Q: A phenylalanine sits in a loop just past a helix of the target, a bacterial nuclear transport factor 2 family protein. What binds around it in this design?

A: A nanobody, modelled against that helix and the neighbouring strands and loops. Every structure and outcome here is a prediction, with no laboratory measurement behind it.

Q: The target sequence is: MNDNEMSNLITSYIEAYNDFDVEGMLRLLHEKVVFRNISNGVVDTETKGIEEFRMLAEQSAKLFAQRRQTIKEMTIDGDRAEIEIDYVGTPAIDLPNGLKAGETIRLGGKSIFYVKNGKIIVLEDHS

The starting nanobody, numbered sequentially along its chain, is: QVQLVESGGGLVQPGRSLRLSCAASGYLSNFPYMAWYRQAPGKQRELVASIIIYNITLYADSVKGRFTISRDNGKNTVYLQMNSLKPEDTAVYYCNVGLEEYWGQGTQVTVSS

Predicted starting complex, target first:
Amino acid sequence: MNDNEMSNLITSYIEAYNDFDVEGMLRLLHEKVVFRNISNGVVDTETKGIEEFRMLAEQSAKLFAQRRQTIKEMTIDGDRAEIEIDYVGTPAIDLPNGLKAGETIRLGGKSIFYVKNGKIIVLEDHS
Amino acid sequence: QVQLVESGGGLVQPGRSLRLSCAASGYLSNFPYMAWYRQAPGKQRELVASIIIYNITLYADSVKGRFTISRDNGKNTVYLQMNSLKPEDTAVYYCNVGLEEYWGQGTQVTVSS
């Protein structure tokens, strides 16, 4: 894919995420997609294949009344793209420290996308 | 479906430590939310510790600095490390996965001289 096609693919994925459009996210993924969440260099969550990703995405969407990833920077190198993200979310549930549903959580992070045959085949969220 | 079995409770003296384990029959990596609740006799169940968005840990003020929630996806297990235990920590502790969808049967923790 050229850089514009890569950028459009990634932007479409983030827009689907922000719209709570799990099916829209899935249409952009390879059937053998691997997702990893990596925290301080350690993989703490991994899904293999589209159906495991669907379950994770549906569970994640239930956590939030509102969520938004904003792309701060994108670097494309061949079939690999890296984005810097600001995340803002309002949980749909009460939290143990007295925070109530709807209170804002802000995070920064990085996502790495690998693409095969026009579909995202590896997605890594780093924090 | 996910089945959860807690273990590691017991009777301990104040100031001691316990580690609770919650063994899952399904893949914990599919669940970004995990929590420990507790219920003391005559009280409502309260949220003690949670993991949200896979890796963010949050704690009730009464346990902050003393308790640590963690997960080990390779062992399909959620843990609650409880240090510096106090009599007011006495309760049945419940593991929860999936936004209150899956619950264990509970494990009793009693902190008493």

Mutations are the binder's, and each round is compared with the incumbent, the best design so far. How would you categorise P32A, in CDR1?

A: As affinity-enhancing in the prediction, so it becomes the incumbent. Pro32 rests against target Leu56, Gln59 and Ser60. Ala32 keeps only Gln59 but adds a backbone hydrogen bond to it, plausibly because alanine has the amide hydrogen that proline lacks. Binder Tyr54 also gains contacts with target Tyr17 and Tyr87.

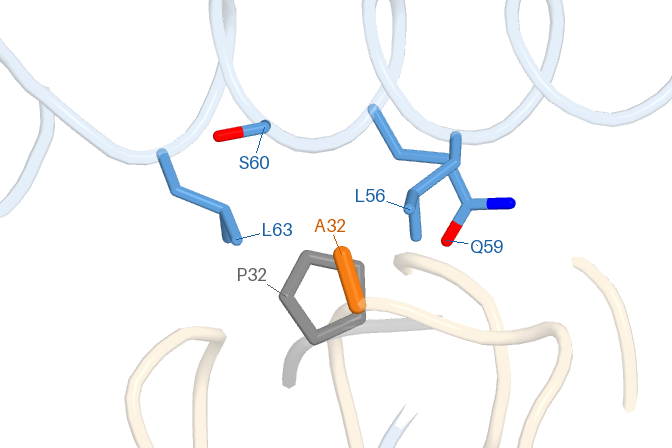
P32A near target Leu56, Gln59 and Ser60, with the old side chain gray, the new one orange and target residues blue. Here and below, any dashes link polar atoms that lie close in one sampled model; the text counts only contacts that most of the models share.

Q: Does F31Y, next door, weaken or strengthen the association?

A: Neither, in the model, and Phe31 stays. Both rings only graze target Leu56 and Gln59, so the added hydroxyl seems to have little to work with.

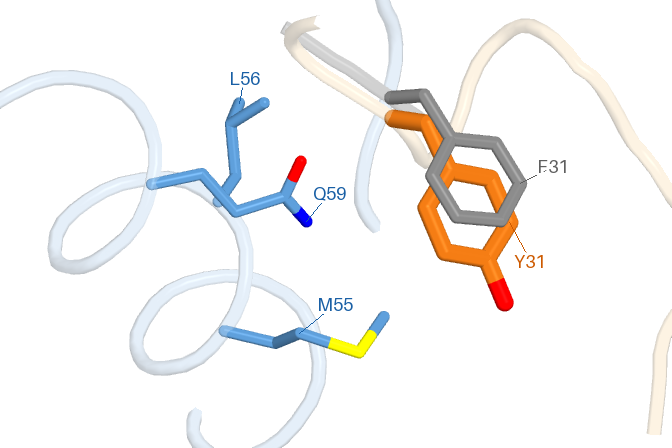
F31Y beside target Met55, Leu56 and Gln59.

Q: Is Y54T, in CDR2, likely to reinforce the interaction?

A: No, it is predicted to undermine it severely. Tyr54 hydrogen-bonds to target Tyr17 and lies against Tyr87. Threonine is probably too short to do either, but the variant has no reliable pose, so the cause is uncertain.

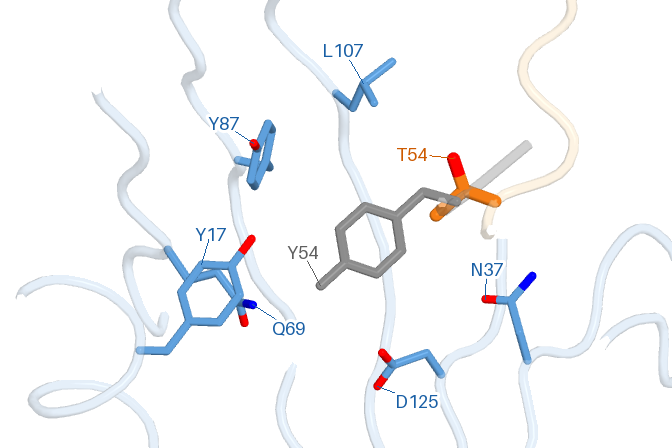
Y54T with target Tyr17 and Tyr87.

Q: I'm considering ordering N55G, also in CDR2. Does it bind better or worse than the incumbent?

A: Worse; predicted binding drops. Asn55 sits against target Ser39. Glycine removes that side chain and may loosen the loop, though the model cannot place this variant with confidence.

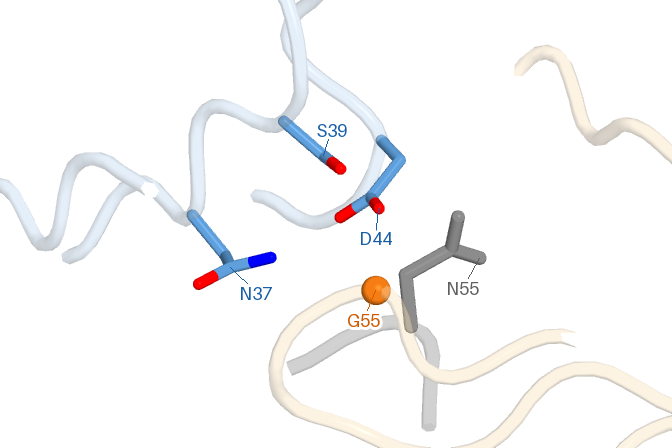
N55G near target Asn37, Ser39 and Asp44.

Q: Which category does I56N, one residue further on, fall into?

A: Strongly affinity-reducing, as computed. Ile56 nestles against target Ile105 and Leu107. No dependable pose emerges for Asn56, but a polar amide would presumably be a poor match for these hydrophobic neighbours.

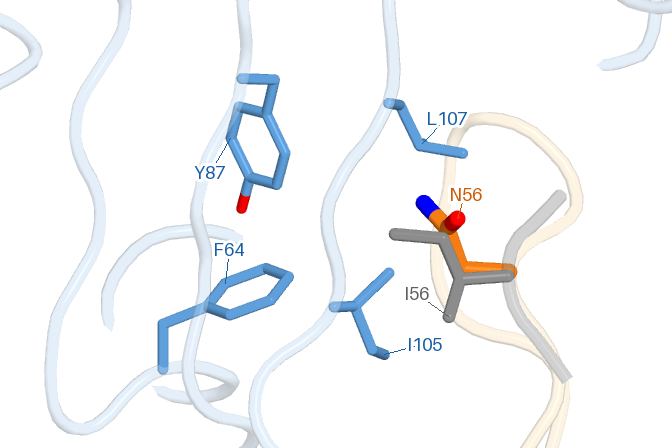
I56N overlaid on the earlier pose, near target Ile105 and Leu107.

Q: Does N55R strengthen or weaken the association?

A: It is predicted to weaken it greatly. A long, charged arginine may not fit where the compact Asn55 meets target Ser39, although the variant's placement is too uncertain to confirm that.

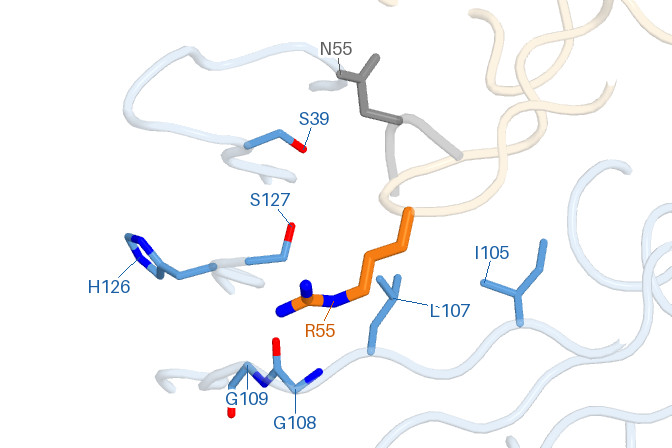
N55R overlaid on the earlier pose, near target Ser39, Leu107 and Ser127.

Q: Should N30R, in CDR1, reinforce the interaction?

A: Yes, the model expects so, and it joins Ala32 in the incumbent. Asn30 and Arg30 both make only glancing contacts, including with target Glu46 and Glu52. A positive charge may suit these acidic neighbours, but the contacts alone do not explain the gain.

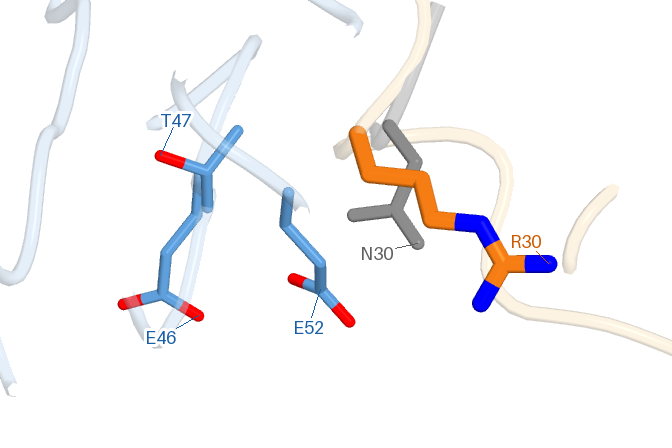
N30R near target Glu46, Thr47 and Glu52.

Q: With Arg30 in place, would ordering F31Y get me better or worse binding?

A: Predicted binding is about the same, so Phe31 remains. Either ring merely brushes target Leu56 and Gln59. Binder Arg30 gains a salt bridge to target Glu52 in this variant, with no overall benefit.

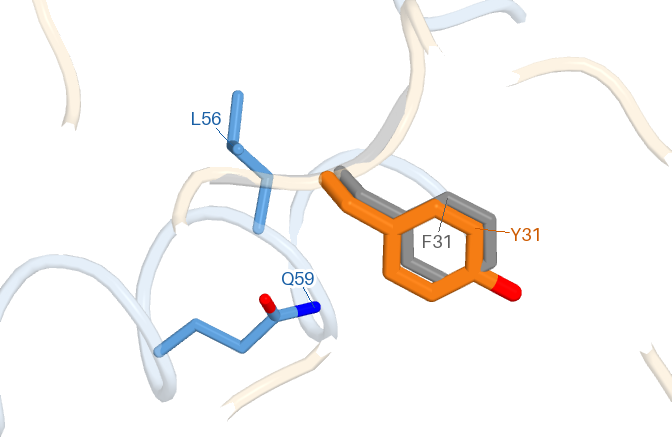
F31Y beside target Leu56 and Gln59.

Q: How would you classify Y54G, in CDR2?

A: As affinity-enhancing by prediction, and the incumbent now carries Arg30, Ala32 and Gly54. Tyrosine's hydrogen bonds to target Tyr17 and Gln69 disappear, as does its packing against Tyr87 and Leu107, while glycine just skims Asn37, Ser39 and Asp44. However, binder Ile53 gains contact with target Phe35, and binder Tyr33 and Leu47 reach target Ile93 and Leu95. Glycine may let the loop settle in a way that branched threonine cannot, though threonine was tried before Arg30 arrived.

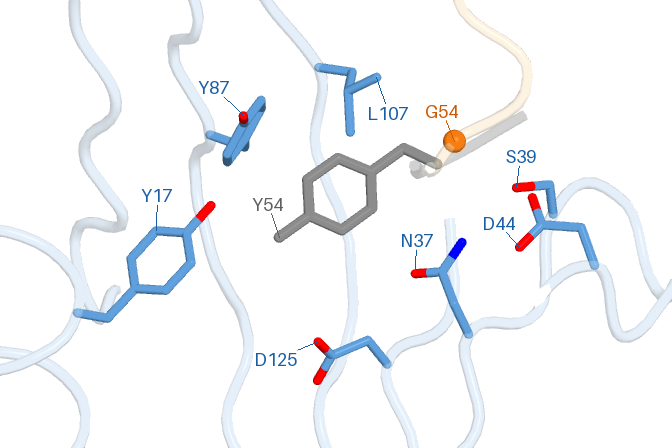
Y54G among target Tyr17, Asn37, Ser39, Asp44 and Tyr87.

Q: Is the association weaker or stronger with the adjacent I53V?

A: Weaker, in the model. Ile53 fits among target Phe35, Asn37, Thr45, Leu56 and Phe64. Valine, one carbon shorter, only grazes Thr45, Ser60 and Phe64, which suggests it underfills this largely hydrophobic hollow.

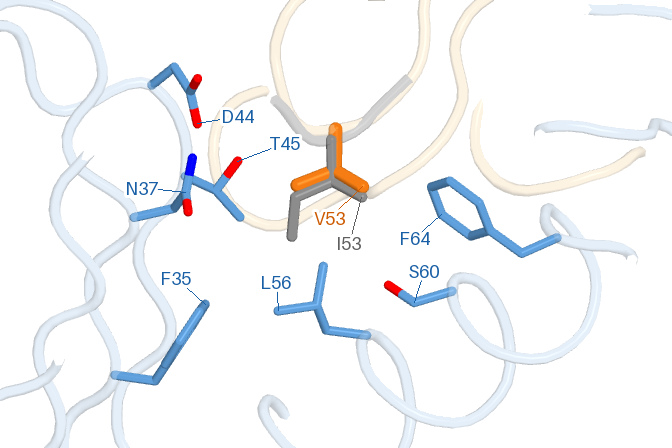
I53V among target Phe35, Asn37, Thr45, Leu56 and Phe64.

Q: Is N55T likely to reinforce the interaction?

A: No, a large loss is predicted. Asn55 now leans on target Asp44, whereas Thr55 finds no lasting partner. The pose shifts, and binder Arg30, Leu47 and Leu58 lose their contacts with target Glu52, Leu95 and Ile93. Branching close to the backbone may disturb the loop.

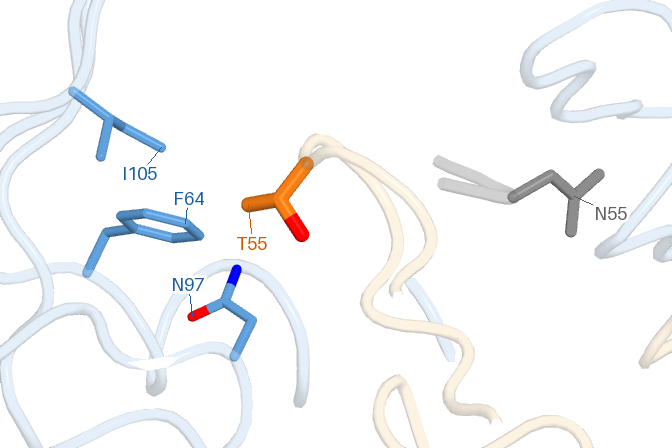
N55T with the old binder overlaid on the new pose, near target Phe64, Asn97 and Ile105.

Q: Suppose I order I52A, in CDR2. Better or worse than the incumbent?

A: Far worse in predicted binding. Ile52 covers target Leu63 and the loop phenylalanine, Phe64. Alanine probably leaves a gap over this nonpolar pair, though the variant yields no trustworthy pose.

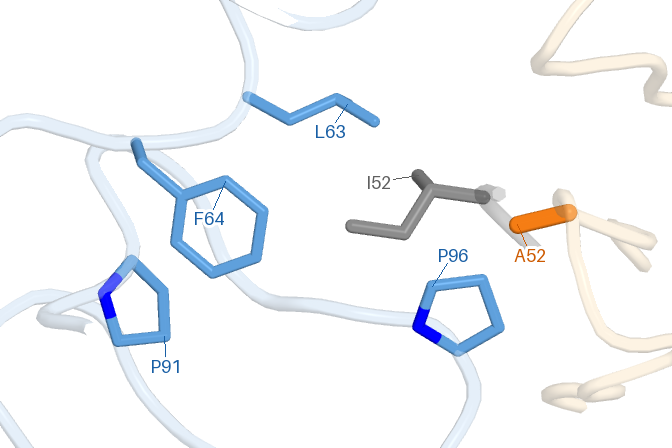
I52A beside target Leu63 and Phe64.

Q: What category fits N55D?

A: Affinity-reducing, by the prediction. Aspartate has nearly the shape of asparagine and still touches target Asp44, but it brings two negative charges together. Repulsion is the likely cost.

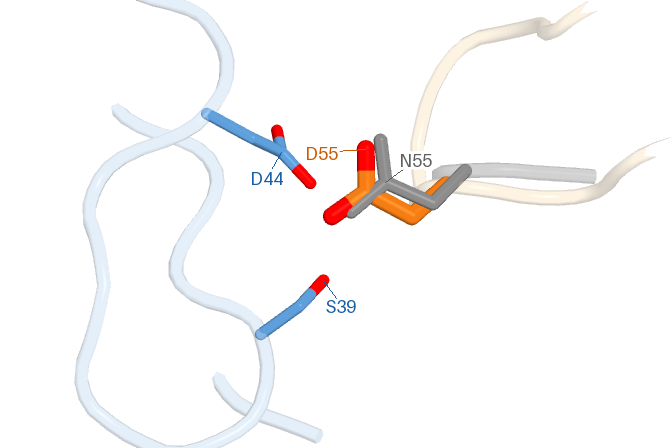
N55D near target Ser39 and Asp44.

Q: Does Y27F, in CDR1, weaken or strengthen the association?

A: The model has it weakening sharply. Tyr27 hydrogen-bonds to target Glu52, while Phe27 holds no consistent contact. Binder Asn55 and Leu58 also lose touch with target Asp44 and Ile93. Since only a hydroxyl is removed, that bond probably helps anchor the binder.

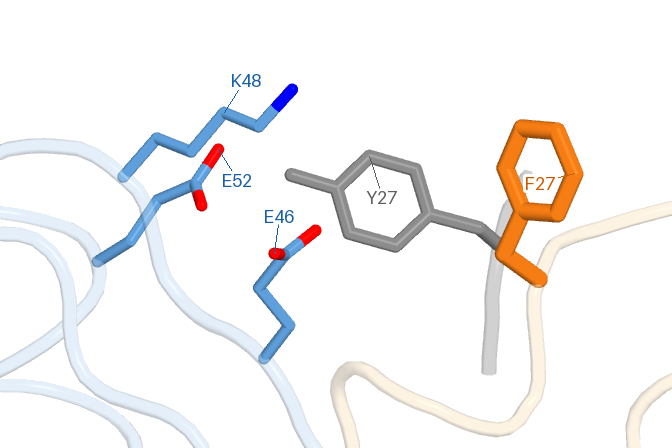
Y27F near target Glu46, Lys48 and Glu52.

Q: Would L99F, in CDR3, reinforce the interaction?

A: No, it is expected to undermine it badly. Leu99 lies against Gln59, Lys62 and Leu63 on the target helix, and Phe99 keeps only the latter two. A flat, rigid ring may fit less well, but one lost contact hardly explains so large a drop.

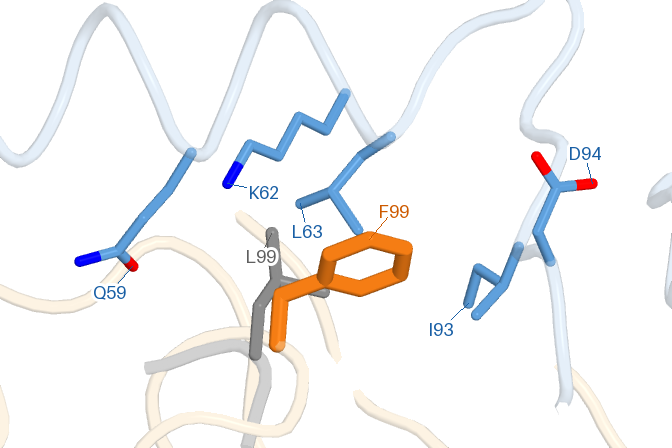
L99F against target Gln59, Lys62 and Leu63.

Q: If I order G98I, also in CDR3, is binding better or worse?

A: Much worse, as predicted. Gly98 only just reaches target Gln59, and the isoleucine variant cannot be positioned reliably. Crowding or a strained loop could be responsible, but the contacts do not tell us.

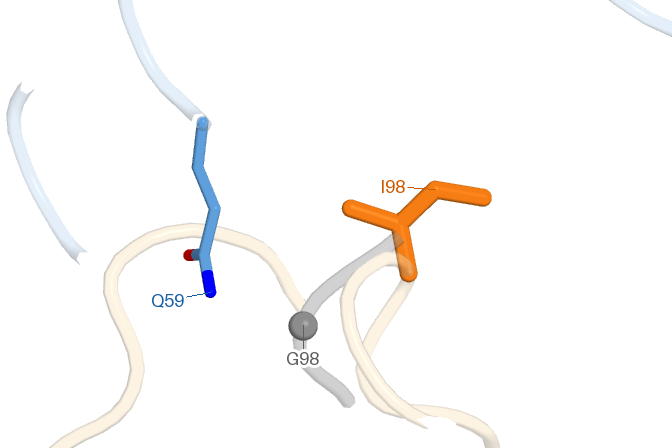
G98I overlaid on the earlier pose, near target Gln59.

Q: Which design comes out best overall?

A: N30R/P32A/Y54G. It is predicted to bind far better than the starting nanobody, with moderate confidence in its modelled interface.

Its sequence is: QVQLVESGGGLVQPGRSLRLSCAASGYLSRFAYMAWYRQAPGKQRELVASIIIGNITLYADSVKGRFTISRDNGKNTVYLQMNSLKPEDTAVYYCNVGLEEYWGQGTQVTVSS

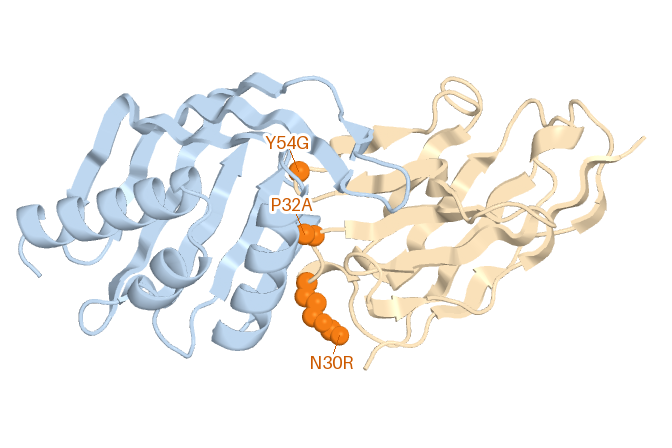
The final complex, with the target pale blue, the binder pale orange and the side chains that differ from the start as orange spheres.

Q: So what does this target want from a binder?

A: The predictions favor well-fitted aliphatic side chains on its hydrophobic surface: binder Ile52 over target Leu63 and Phe64, Ile53 between Phe35, Leu56 and Phe64, Ile56 against Phe64, Pro91 and Ile105, and Leu99 along the helix.

At the acidic edge, they favor the hydroxyl of binder Tyr27 and the positive Arg30 by target Glu52, with neutral Asn55 beside target Asp44. Binder Arg71 and Asp61 also form modelled salt bridges to target Asp44 and Lys100, though no round tests them.

Within the binder's loops, the predictions favor small residues: Ala32, whose backbone bonds to target Gln59, along with Gly54 and Gly98. Position 31 accepts either phenylalanine or tyrosine. They argue against shortening the isoleucines at 52 and 53, a polar group at 56, threonine at 54, extra bulk at 98 or 99, and replacing Asn55, where glycine, arginine, threonine and aspartate all fare worse.